Side-chain swaps in a minibinder against ribosome-binding factor A

A surface that mixes exposed hydrophobic groups with clusters of charge sets a binder two tasks: to cover the greasy parts, and to avoid stripping water from polar groups without offering them partners. This site on ribosome-binding factor A from a Clostridiales bacterium posed both. It included a helix rich in aliphatic side chains, neighbouring strands and a lysine-rich helix. The binder was a 68-residue minibinder with two helices. All structures and binding changes described here were computed predictions, not experimental observations.

Target sequence: MAQYRQNRIAEEIKKNLDKIIREEIRDPRVTGTFSITRVEPTKDLRYAKVYVSALEEDKLEEMVKALKGAAGLLRRELGHAINLRFTPELQFIADRNIAYGMHIAGVLKQVLGDETHDKQEESQ

Starting binder sequence: SYRLRIFKAFLEAYLNEVSGLFQEFMDRRGRFSKRLVKEIADAYYFWRDNQLEKIAETQSMIEEHDAQ

Predicted starting complex, target first:
């Protein structure tokens, strides 16, 4: 029951915060290609982790920095948009899943290209 | 919504590319240590689940913008 309510709160924060950022943030480092990929509020709603990605992976770090700088404004706007007793403090986190996928692909290519296919790991 | 459609297509193409490499690796998993297979598989499935979530979220954003 508490987990179901947390998931509903997370989705409501995600939806409203996405709209607020698009409408209120004018910092050019925040591109229109951002996506909020996950929101993880604490049980007491004091904090919410907000995972953000962008189409331009190389711009993600600066975008997250801009969102961190605007966190107070975004928290206030979120408080006006949703009907919660406490509006959580927002903690923006870069979602680097594209870069992680590149790492996995690189490892796979190396392993498949580096070995003869009959090598067994017997450990010396 | 045009940029979002391009972004979703990129995510899907990238999912297919990495998954193809992973399938090739798993087809040959008997040639690698069990430890290496487990480490790569754990990393891949963690990434894959996040990639699928991102694709779904991007689709939801496309639909929300189209519904204006």
């Amino acid at each position: 029951m508490a987990q179901y309510r947390q998931n509903r709160i997370a989705e409501e924060i995600k939806k409203n915060l996405d709209k607020i950022i698009r409408e209120e943030i004018r910092d050019p480092r925040v591109t229109g290609t951002f996506s909020i990929t996950r929101v993880e509020p604490t049980k007491d709603l004091r904090y919410a982790k907000v995972y953000v990605s962008a189409l331009e992976e190389d711009k993600l770090e600066e975008m997250v920095k801009a969102l961190k700088g605007a966190a107070g404004l975004l928290r206030r706007e979120l408080g006006h948009a949703i009907n919660l007793r406490f509006t959580p403090e927002l903690q923006f986190i870069a979602d680097r899943n594209i870069a992680y996928g590149m790492h996995i692909a690189g490892v796979l290519k190396q392993v498949l290209g580096d070995e003869t296919h009959d090598k067994q790991e017997e450990s010396q | 919504s045009y940029r979002l459609r391009i972004f979703k297509a990129f995510l899907e193409a990238y999912l297919n590319e990495v998954s193809g490499l992973f399938q090739e690796f798993m087809d040959r998993r008997g040639r690698f240590s069990k430890r290496l297979v487990k480490e790569i598989a754990d990393a891949y499935y963690f990434w894959r689940d996040n990639q699928l979530e991102k694709i779904a979220e991007t689709q939801s954003m496309i639909e929300e913008h189209d519904a204006q």

Each variant was built on, and compared with, the best design so far, called the template.

The first variant combined Glu17→Ala and Val18→Glu in binder helix 1. Glu17 had formed a salt bridge with target Lys109, while Val18 had lightly touched target Gly101, Ile104, Ala105 and Leu108. The predicted grip on the target loosened, and the starting design remained the template. The variant could not be placed reliably on the target. Losing a salt bridge and putting a carboxylate beside hydrophobic groups were both plausible costs, but they could not be separated.

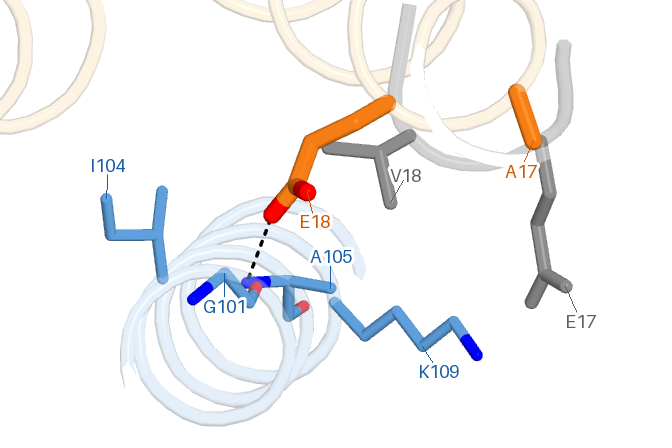
Val18→Glu and Glu17→Ala, with old side chains gray, new ones orange, and target Gly101, Ile104, Ala105 and Lys109 blue. These views use one predicted model apiece and draw its polar contacts as dashes; the text follows the consensus of the predictions, so the two can differ.

Tyr14→Gln replaced a helix 1 residue that had lain against target Gly101 and Met102 and hydrogen-bonded to their backbone. The mutant was expected to bind far more avidly than the template, and it took over that role. Gln14 bonded to the backbone of target Ile98, and binder Val18 settled against target Ile104. The slimmer, flexible amide probably satisfied the backbone while letting the helices fit together better.

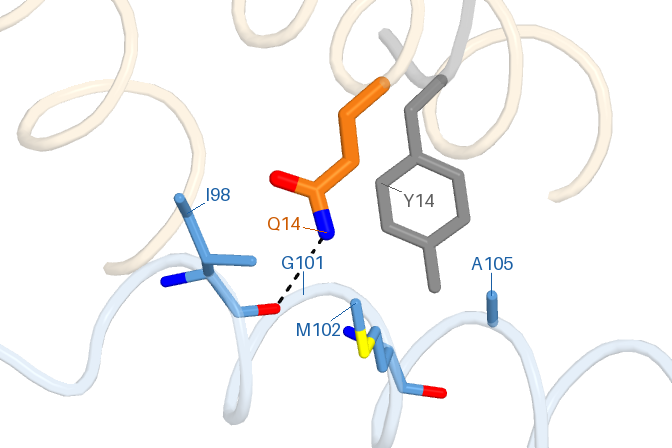
Tyr14→Gln with target Ile98, Gly101, Met102 and Ala105.

Arg31→Lys in helix 1 was paired with Trp47→Val in helix 2. Arg31 had made no lasting contact, whereas Trp47 had covered target Asn97, Tyr100, Gly101 and Ile104 and hydrogen-bonded to the Asn97 backbone. As far as predicted binding went, the pair was severely detrimental and was dropped. Lys31 formed a salt bridge with target Glu115, close to the like charge of Lys119. Val47 no longer reached target Asn97, and binder Gln51 lost its bond to that residue too. Removing the indole seemed the likelier cause, although this variant isolated neither swap.

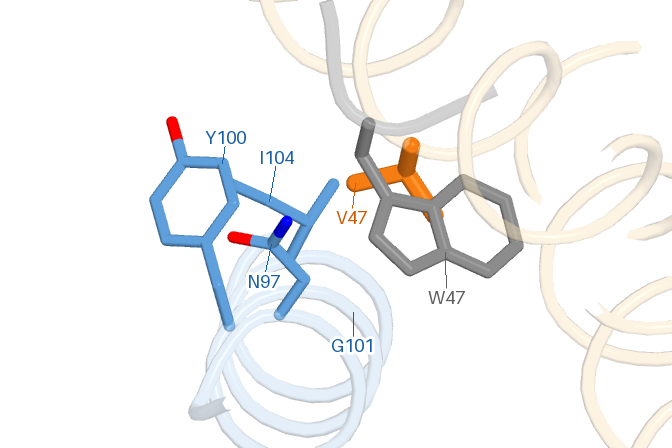
Trp47→Val with target Asn97, Tyr100, Gly101 and Ile104.

Leu11→Tyr in helix 1 came with Glu57→Ser in helix 2. Leu11 had rested on target Ile98, and Glu57 had only grazed target Lys14 and Thr37. According to the prediction, the variant bound much like the template, which was retained. Tyr11 still met Ile98, and Ser57 hydrogen-bonded to Lys14. Binder Arg3 gained contact with target Phe34 while binder Phe7 left Ile98, so small gains and losses may have cancelled.

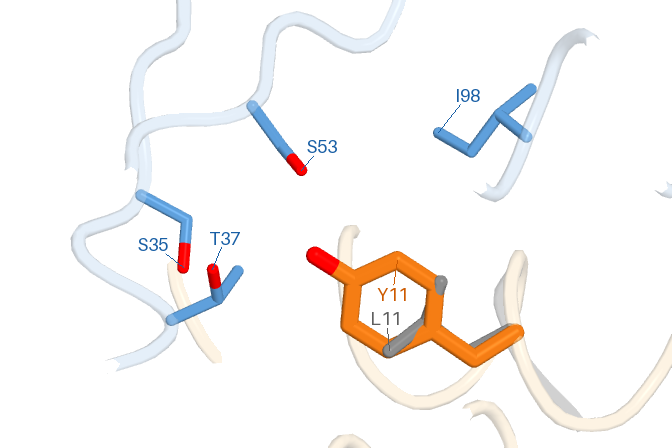
Leu11→Tyr with target Ser35, Thr37, Ser53 and Ile98.

Leu11→Phe changed the same neighbour of target Ile98, this time alone. Per the model, it probably lowered affinity, so leucine stayed. Phe11 touched target Thr37 and Ile98, but binder Phe7 again left Ile98, and binder Lys54 lost a salt bridge to target Asp95. A ring here may have crowded Phe7, though the contacts did not clearly explain why the tyrosine-containing variant fared better.

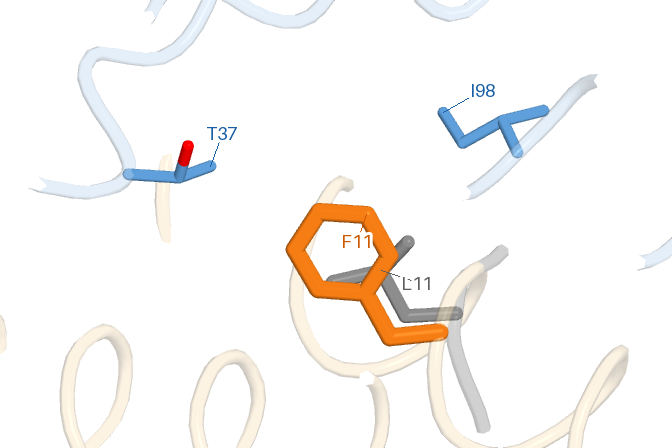
Leu11→Phe with target Thr37 and Ile98.

Arg3→His altered the start of helix 1, where arginine had leaned against the like-charged target Arg22. The modelled grip neither tightened nor loosened, and the template stood. His3 only brushed target Arg22 and Thr33, so relief from repulsion may have been offset by lost packing.

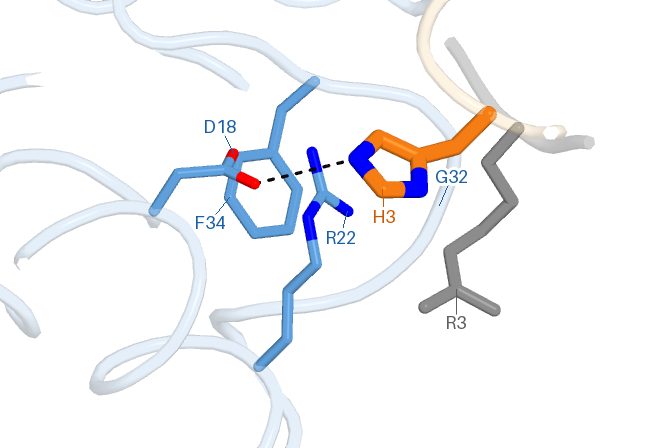
Arg3→His with target Asp18, Arg22, Gly32 and Phe34.

Met61→Leu changed a helix 2 residue lying against target Lys14 and Asp18. The mutant was predicted to bind more avidly and became the template. Leu61 kept those neighbours and added target Lys15. Binder Leu4 and Ile6 gained contact with target Ser35 and Thr33, respectively, and the backbone of binder Glu57 bonded to Lys14. Lysine carries its charge on a hydrocarbon stem, and branched leucine probably fitted those stems better than flexible methionine.

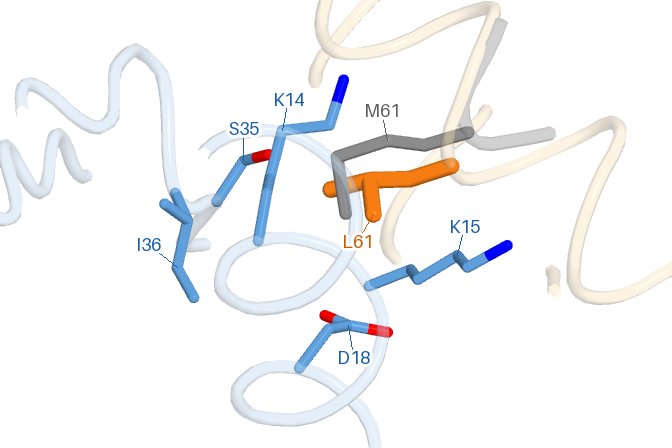
Met61→Leu with target Lys14, Lys15, Asp18, Ser35 and Ile36.

Trp47→Thr replaced the indole spanning target Asn97, Tyr100, Gly101 and Ile104. For computed binding, the swap was detrimental, and it was not kept. Thr47 reached only Tyr100, and binder Val18 shifted from target Ile104 to Ala105. Like valine, threonine seemed too short to supply both broad packing and the bond to the Asn97 backbone.

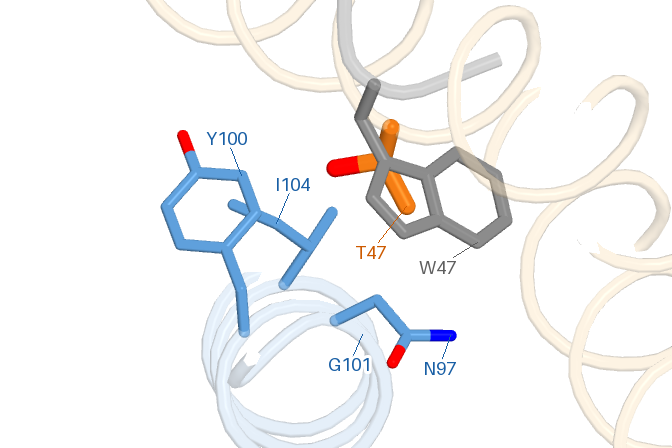
Trp47→Thr with target Asn97, Tyr100, Gly101 and Ile104.

Glu57→Ser was then made alone. In this template, Glu57 held target Lys14 through a salt bridge and a hydrogen bond from its own backbone, touched target Thr37, and lay near the like charge of target Glu11. The variant was predicted to bind no differently, so glutamate stayed. Ser57 kept the backbone bond and added hydrogen bonds to Lys14 and the backbone of target Ile36, which plausibly made up for the salt bridge. Binder Ser60 lost its own bond to Lys14.

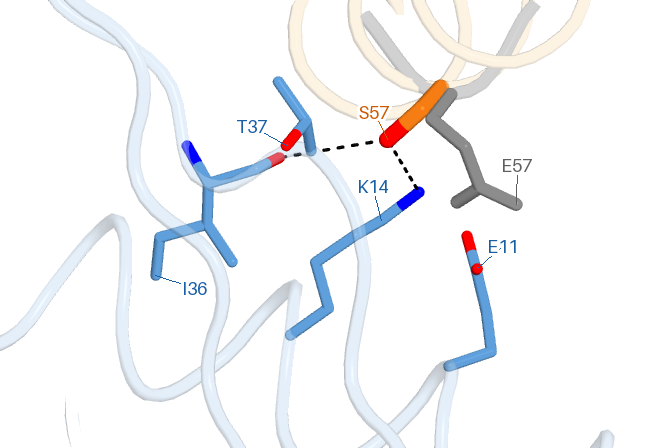
Glu57→Ser with target Glu11, Lys14, Ile36 and Thr37.

Phe22→Asp was combined with Glu57→His. Phe22, in helix 1, had scarcely reached target Leu108, while Glu57 had paired with target Lys14. Per the model, the combination probably lowered affinity sharply, and it was discarded. Asp22 remained peripheral, and His57 lay against Lys14 and bonded to target Ser35. Binder Leu4, Ile6 and Phe7 lost contacts along target Thr33 to Ser35. The ring may have disturbed that region, or aspartate, a poor helix former, may have unsettled helix 1.

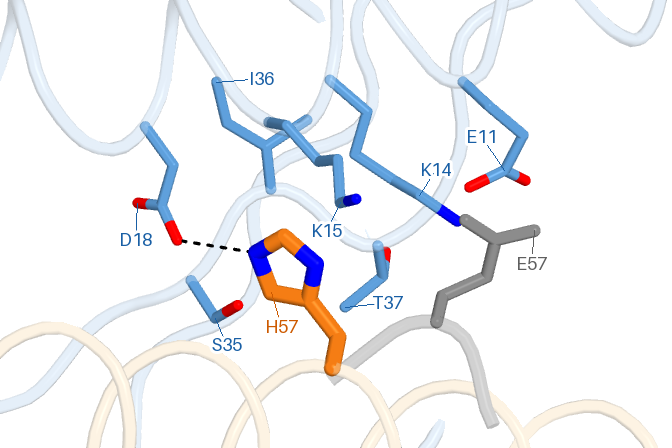
Glu57→His with target Glu11, Lys14, Ser35 and Thr37.

Glu64→Ala shortened a helix 2 side chain that had packed against target Lys15 and formed a salt bridge with it. The predicted grip was essentially unchanged, and the template stood. Ala64 still touched Lys15. The salt bridge was presumably worth little, as is common where water competes for both charges.

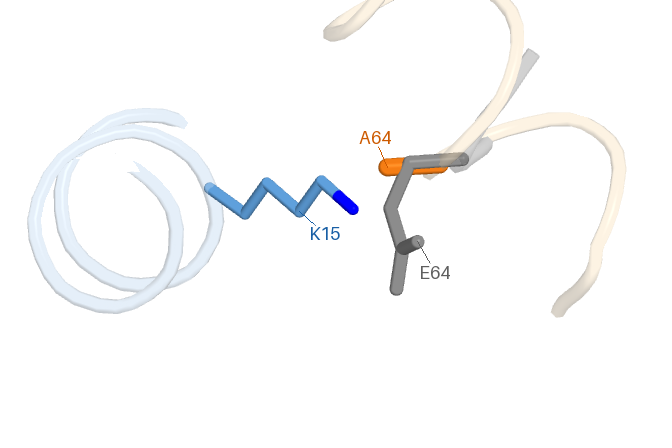
Glu64→Ala with target Lys15.

Phe22→Leu exchanged the ring that skimmed target Leu108 for an aliphatic group. The mutant was expected to bind about as the template did and was not adopted. Leu22 made the same faint contact, suggesting that the ring added little to the interface.

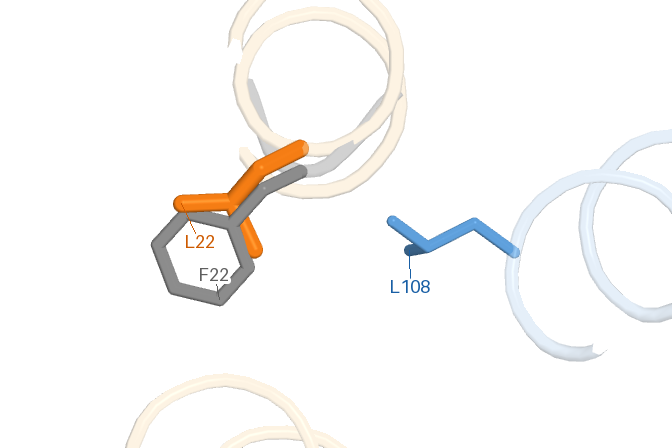
Phe22→Leu with target Leu108.

Ala43→Glu introduced a charge in helix 2, where alanine had grazed target Tyr100 and Ile104. As far as modelled binding went, it was neutral, and alanine stayed. Glu43 only brushed those residues and target His103, while binder Phe46 and Glu57 gained packing against target Tyr100 and Lys14, respectively. The carboxylate could probably remain in water at this edge.

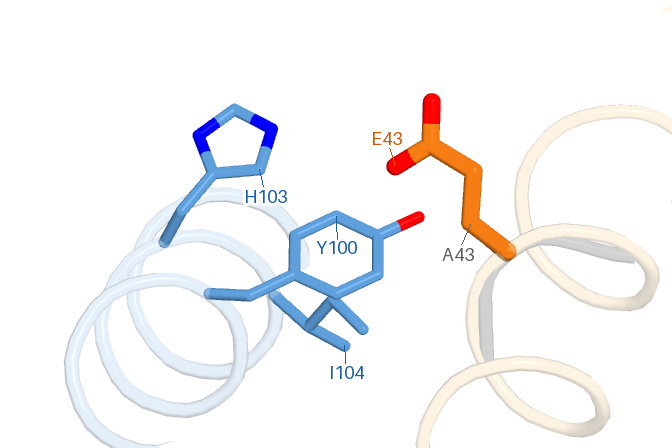
Ala43→Glu with target Tyr100, His103 and Ile104.

Phe22→Gln put an amide in place of the ring near target Leu108. According to the prediction, the variant bound no differently, and the template was retained. Gln22 also scarcely met Leu108, so the position seemed too peripheral to require a hydrophobic group.

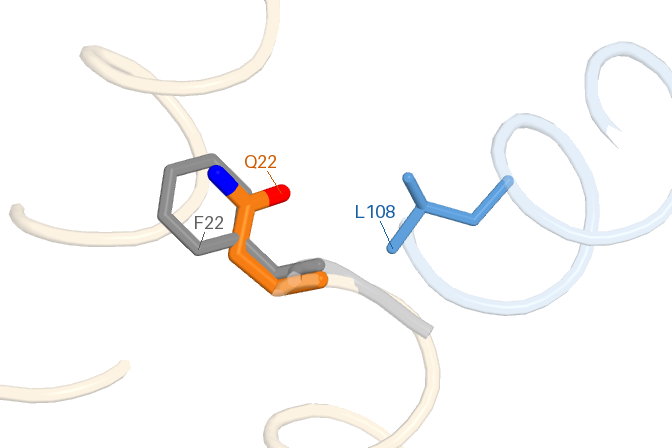
Phe22→Gln with target Leu108.

Lys54→Ala and Glu64→Ala were made together in helix 2. Lys54 had touched target Thr37, Asp95 and Asn97, with a salt bridge to Asp95, and Glu64 had paired with target Lys15. Per the model, the swaps probably boosted affinity, and both entered the template. Ala54 still touched Thr37, and Ala64 still touched Lys15. New hydrogen bonds joined the backbone of binder Trp47 to Asn97 and binder Asn50 to target Arg38, although binder Ile40 left target Leu108. Because Glu64→Ala alone had been neutral, the gain likely depended on Lys54→Ala, whose small side chain may have let the helix seat more closely.

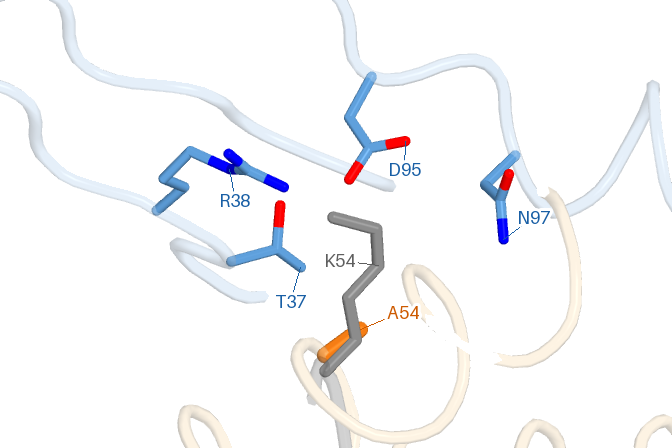
Lys54→Ala with target Thr37, Arg38, Asp95 and Asn97.

Arg31→Lys was next made alone. Arg31 now lay against target Glu115 and Lys119, forming a salt bridge with the former and sharing the charge of the latter. The computed grip neither tightened nor loosened, so arginine stayed. Lys31 only grazed target Asp118 and Lys119, perhaps giving up attraction and repulsion in similar measure. This also pointed to Trp47→Val as the main cost in the earlier pair.

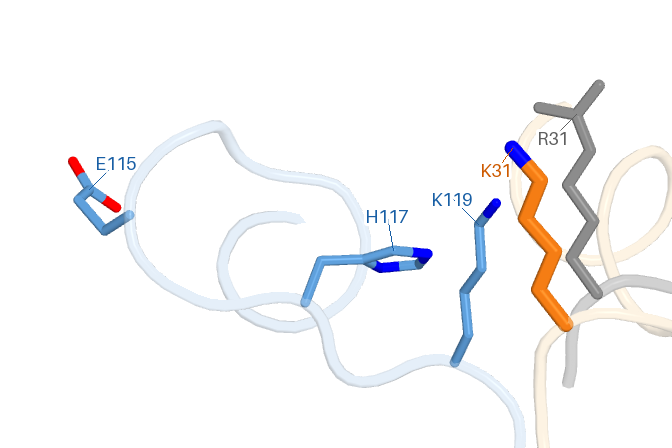
Arg31→Lys with target Glu115, His117 and Lys119.

Phe25→Tyr added a hydroxyl to a helix 1 ring resting on target Leu108 and Val111. The mutant was predicted to bind much as the template did and was not carried forward. Tyr25 kept the same partners, suggesting that the ring did the work.

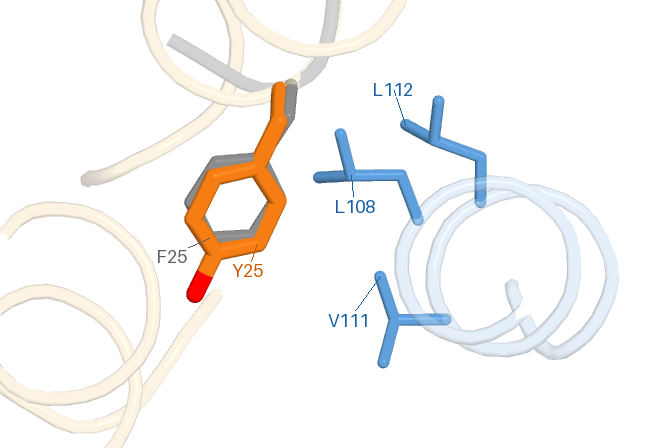
Phe25→Tyr with target Leu108, Val111 and Leu112.

Phe10→Leu accompanied Glu57→Tyr. Phe10, in helix 1, had packed against target Leu55 and Ile98, while Glu57 had engaged target Lys14 and Thr37. For predicted binding, the pair was strongly detrimental and was dropped. Leu10 found no stable partner, and Tyr57 lay against target Arg38 and bonded to the backbone of target Val39. Binder Leu4 and Ile6 lost their hold on target Arg22, Ser35 and Thr33. Reduced reach at position 10, added bulk at 57, or both may have shifted the binder.

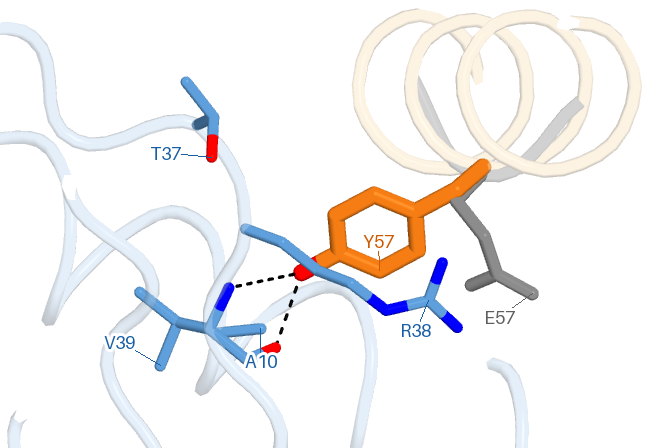
Glu57→Tyr, with the old binder laid onto the new pose, beside target Ala10, Thr37, Arg38 and Val39.

Leu61→Arg was paired with Gln68→Tyr. Leu61 had nestled among target Lys14, Lys15 and Asp18, and Gln68, at the binder's tail, had brushed target Lys19. According to the prediction, the variant bound far worse, and the template stood. Arg61 retained only Asp18, and Tyr68 made no persistent contact. Binder Leu4 and Ile6 again lost their packing, though binder Ile40 regained target Leu108. A positive charge beside the lysines was a plausible cause, but neither swap was isolated.

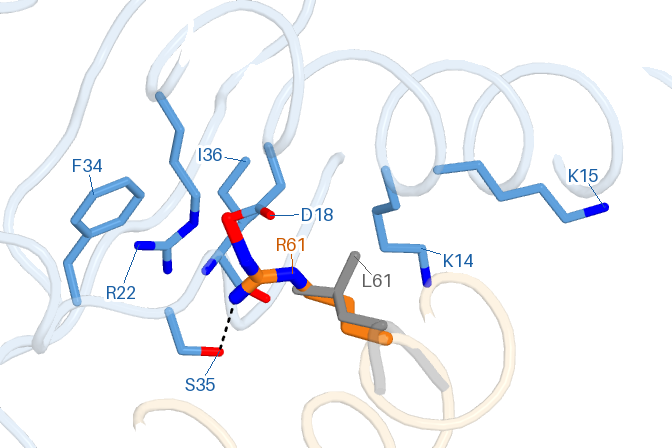
Leu61→Arg with target Lys14, Lys15, Asp18 and Arg22.

The best design overall carried Tyr14→Gln, Lys54→Ala, Met61→Leu and Glu64→Ala. It was predicted to bind far better than the start, with a confidently modelled interface.

Final binder sequence: SYRLRIFKAFLEAQLNEVSGLFQEFMDRRGRFSKRLVKEIADAYYFWRDNQLEAIAETQSLIEAHDAQ

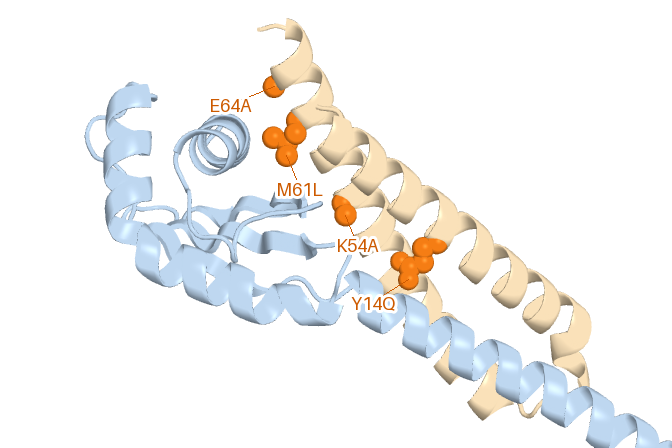
The final complex, with the target pale blue, the binder pale orange and side chains that differ from the start as orange spheres.

The predictions favored a binder that covered the target's hydrophobic surface. Binder Phe7, Phe10 and Leu11 gathered around target Ile98, binder Trp47 spanned target Asn97 to Ile104, and binder Val18, Leu21 and Phe25 continued along that helix. Around these, the model preferred a slim hydrogen-bonding glutamine at binder position 14, leucine against the lysine stems at 61, and probably a small residue at 54. Position 57 accepted glutamate or serine, while 3, 22, 25, 31, 43 and 64 tolerated the single swaps tried.

The predictions disfavored a short side chain at 47 and phenylalanine at 11. Evidence from paired swaps, and therefore less certain, also argued against rings at 57, arginine at 61, leucine at 10, aspartate at 22, and glutamate at 18 combined with loss of the Glu17 salt bridge. Among the swaps that could be separated, close fit appeared to matter more than keeping every salt bridge.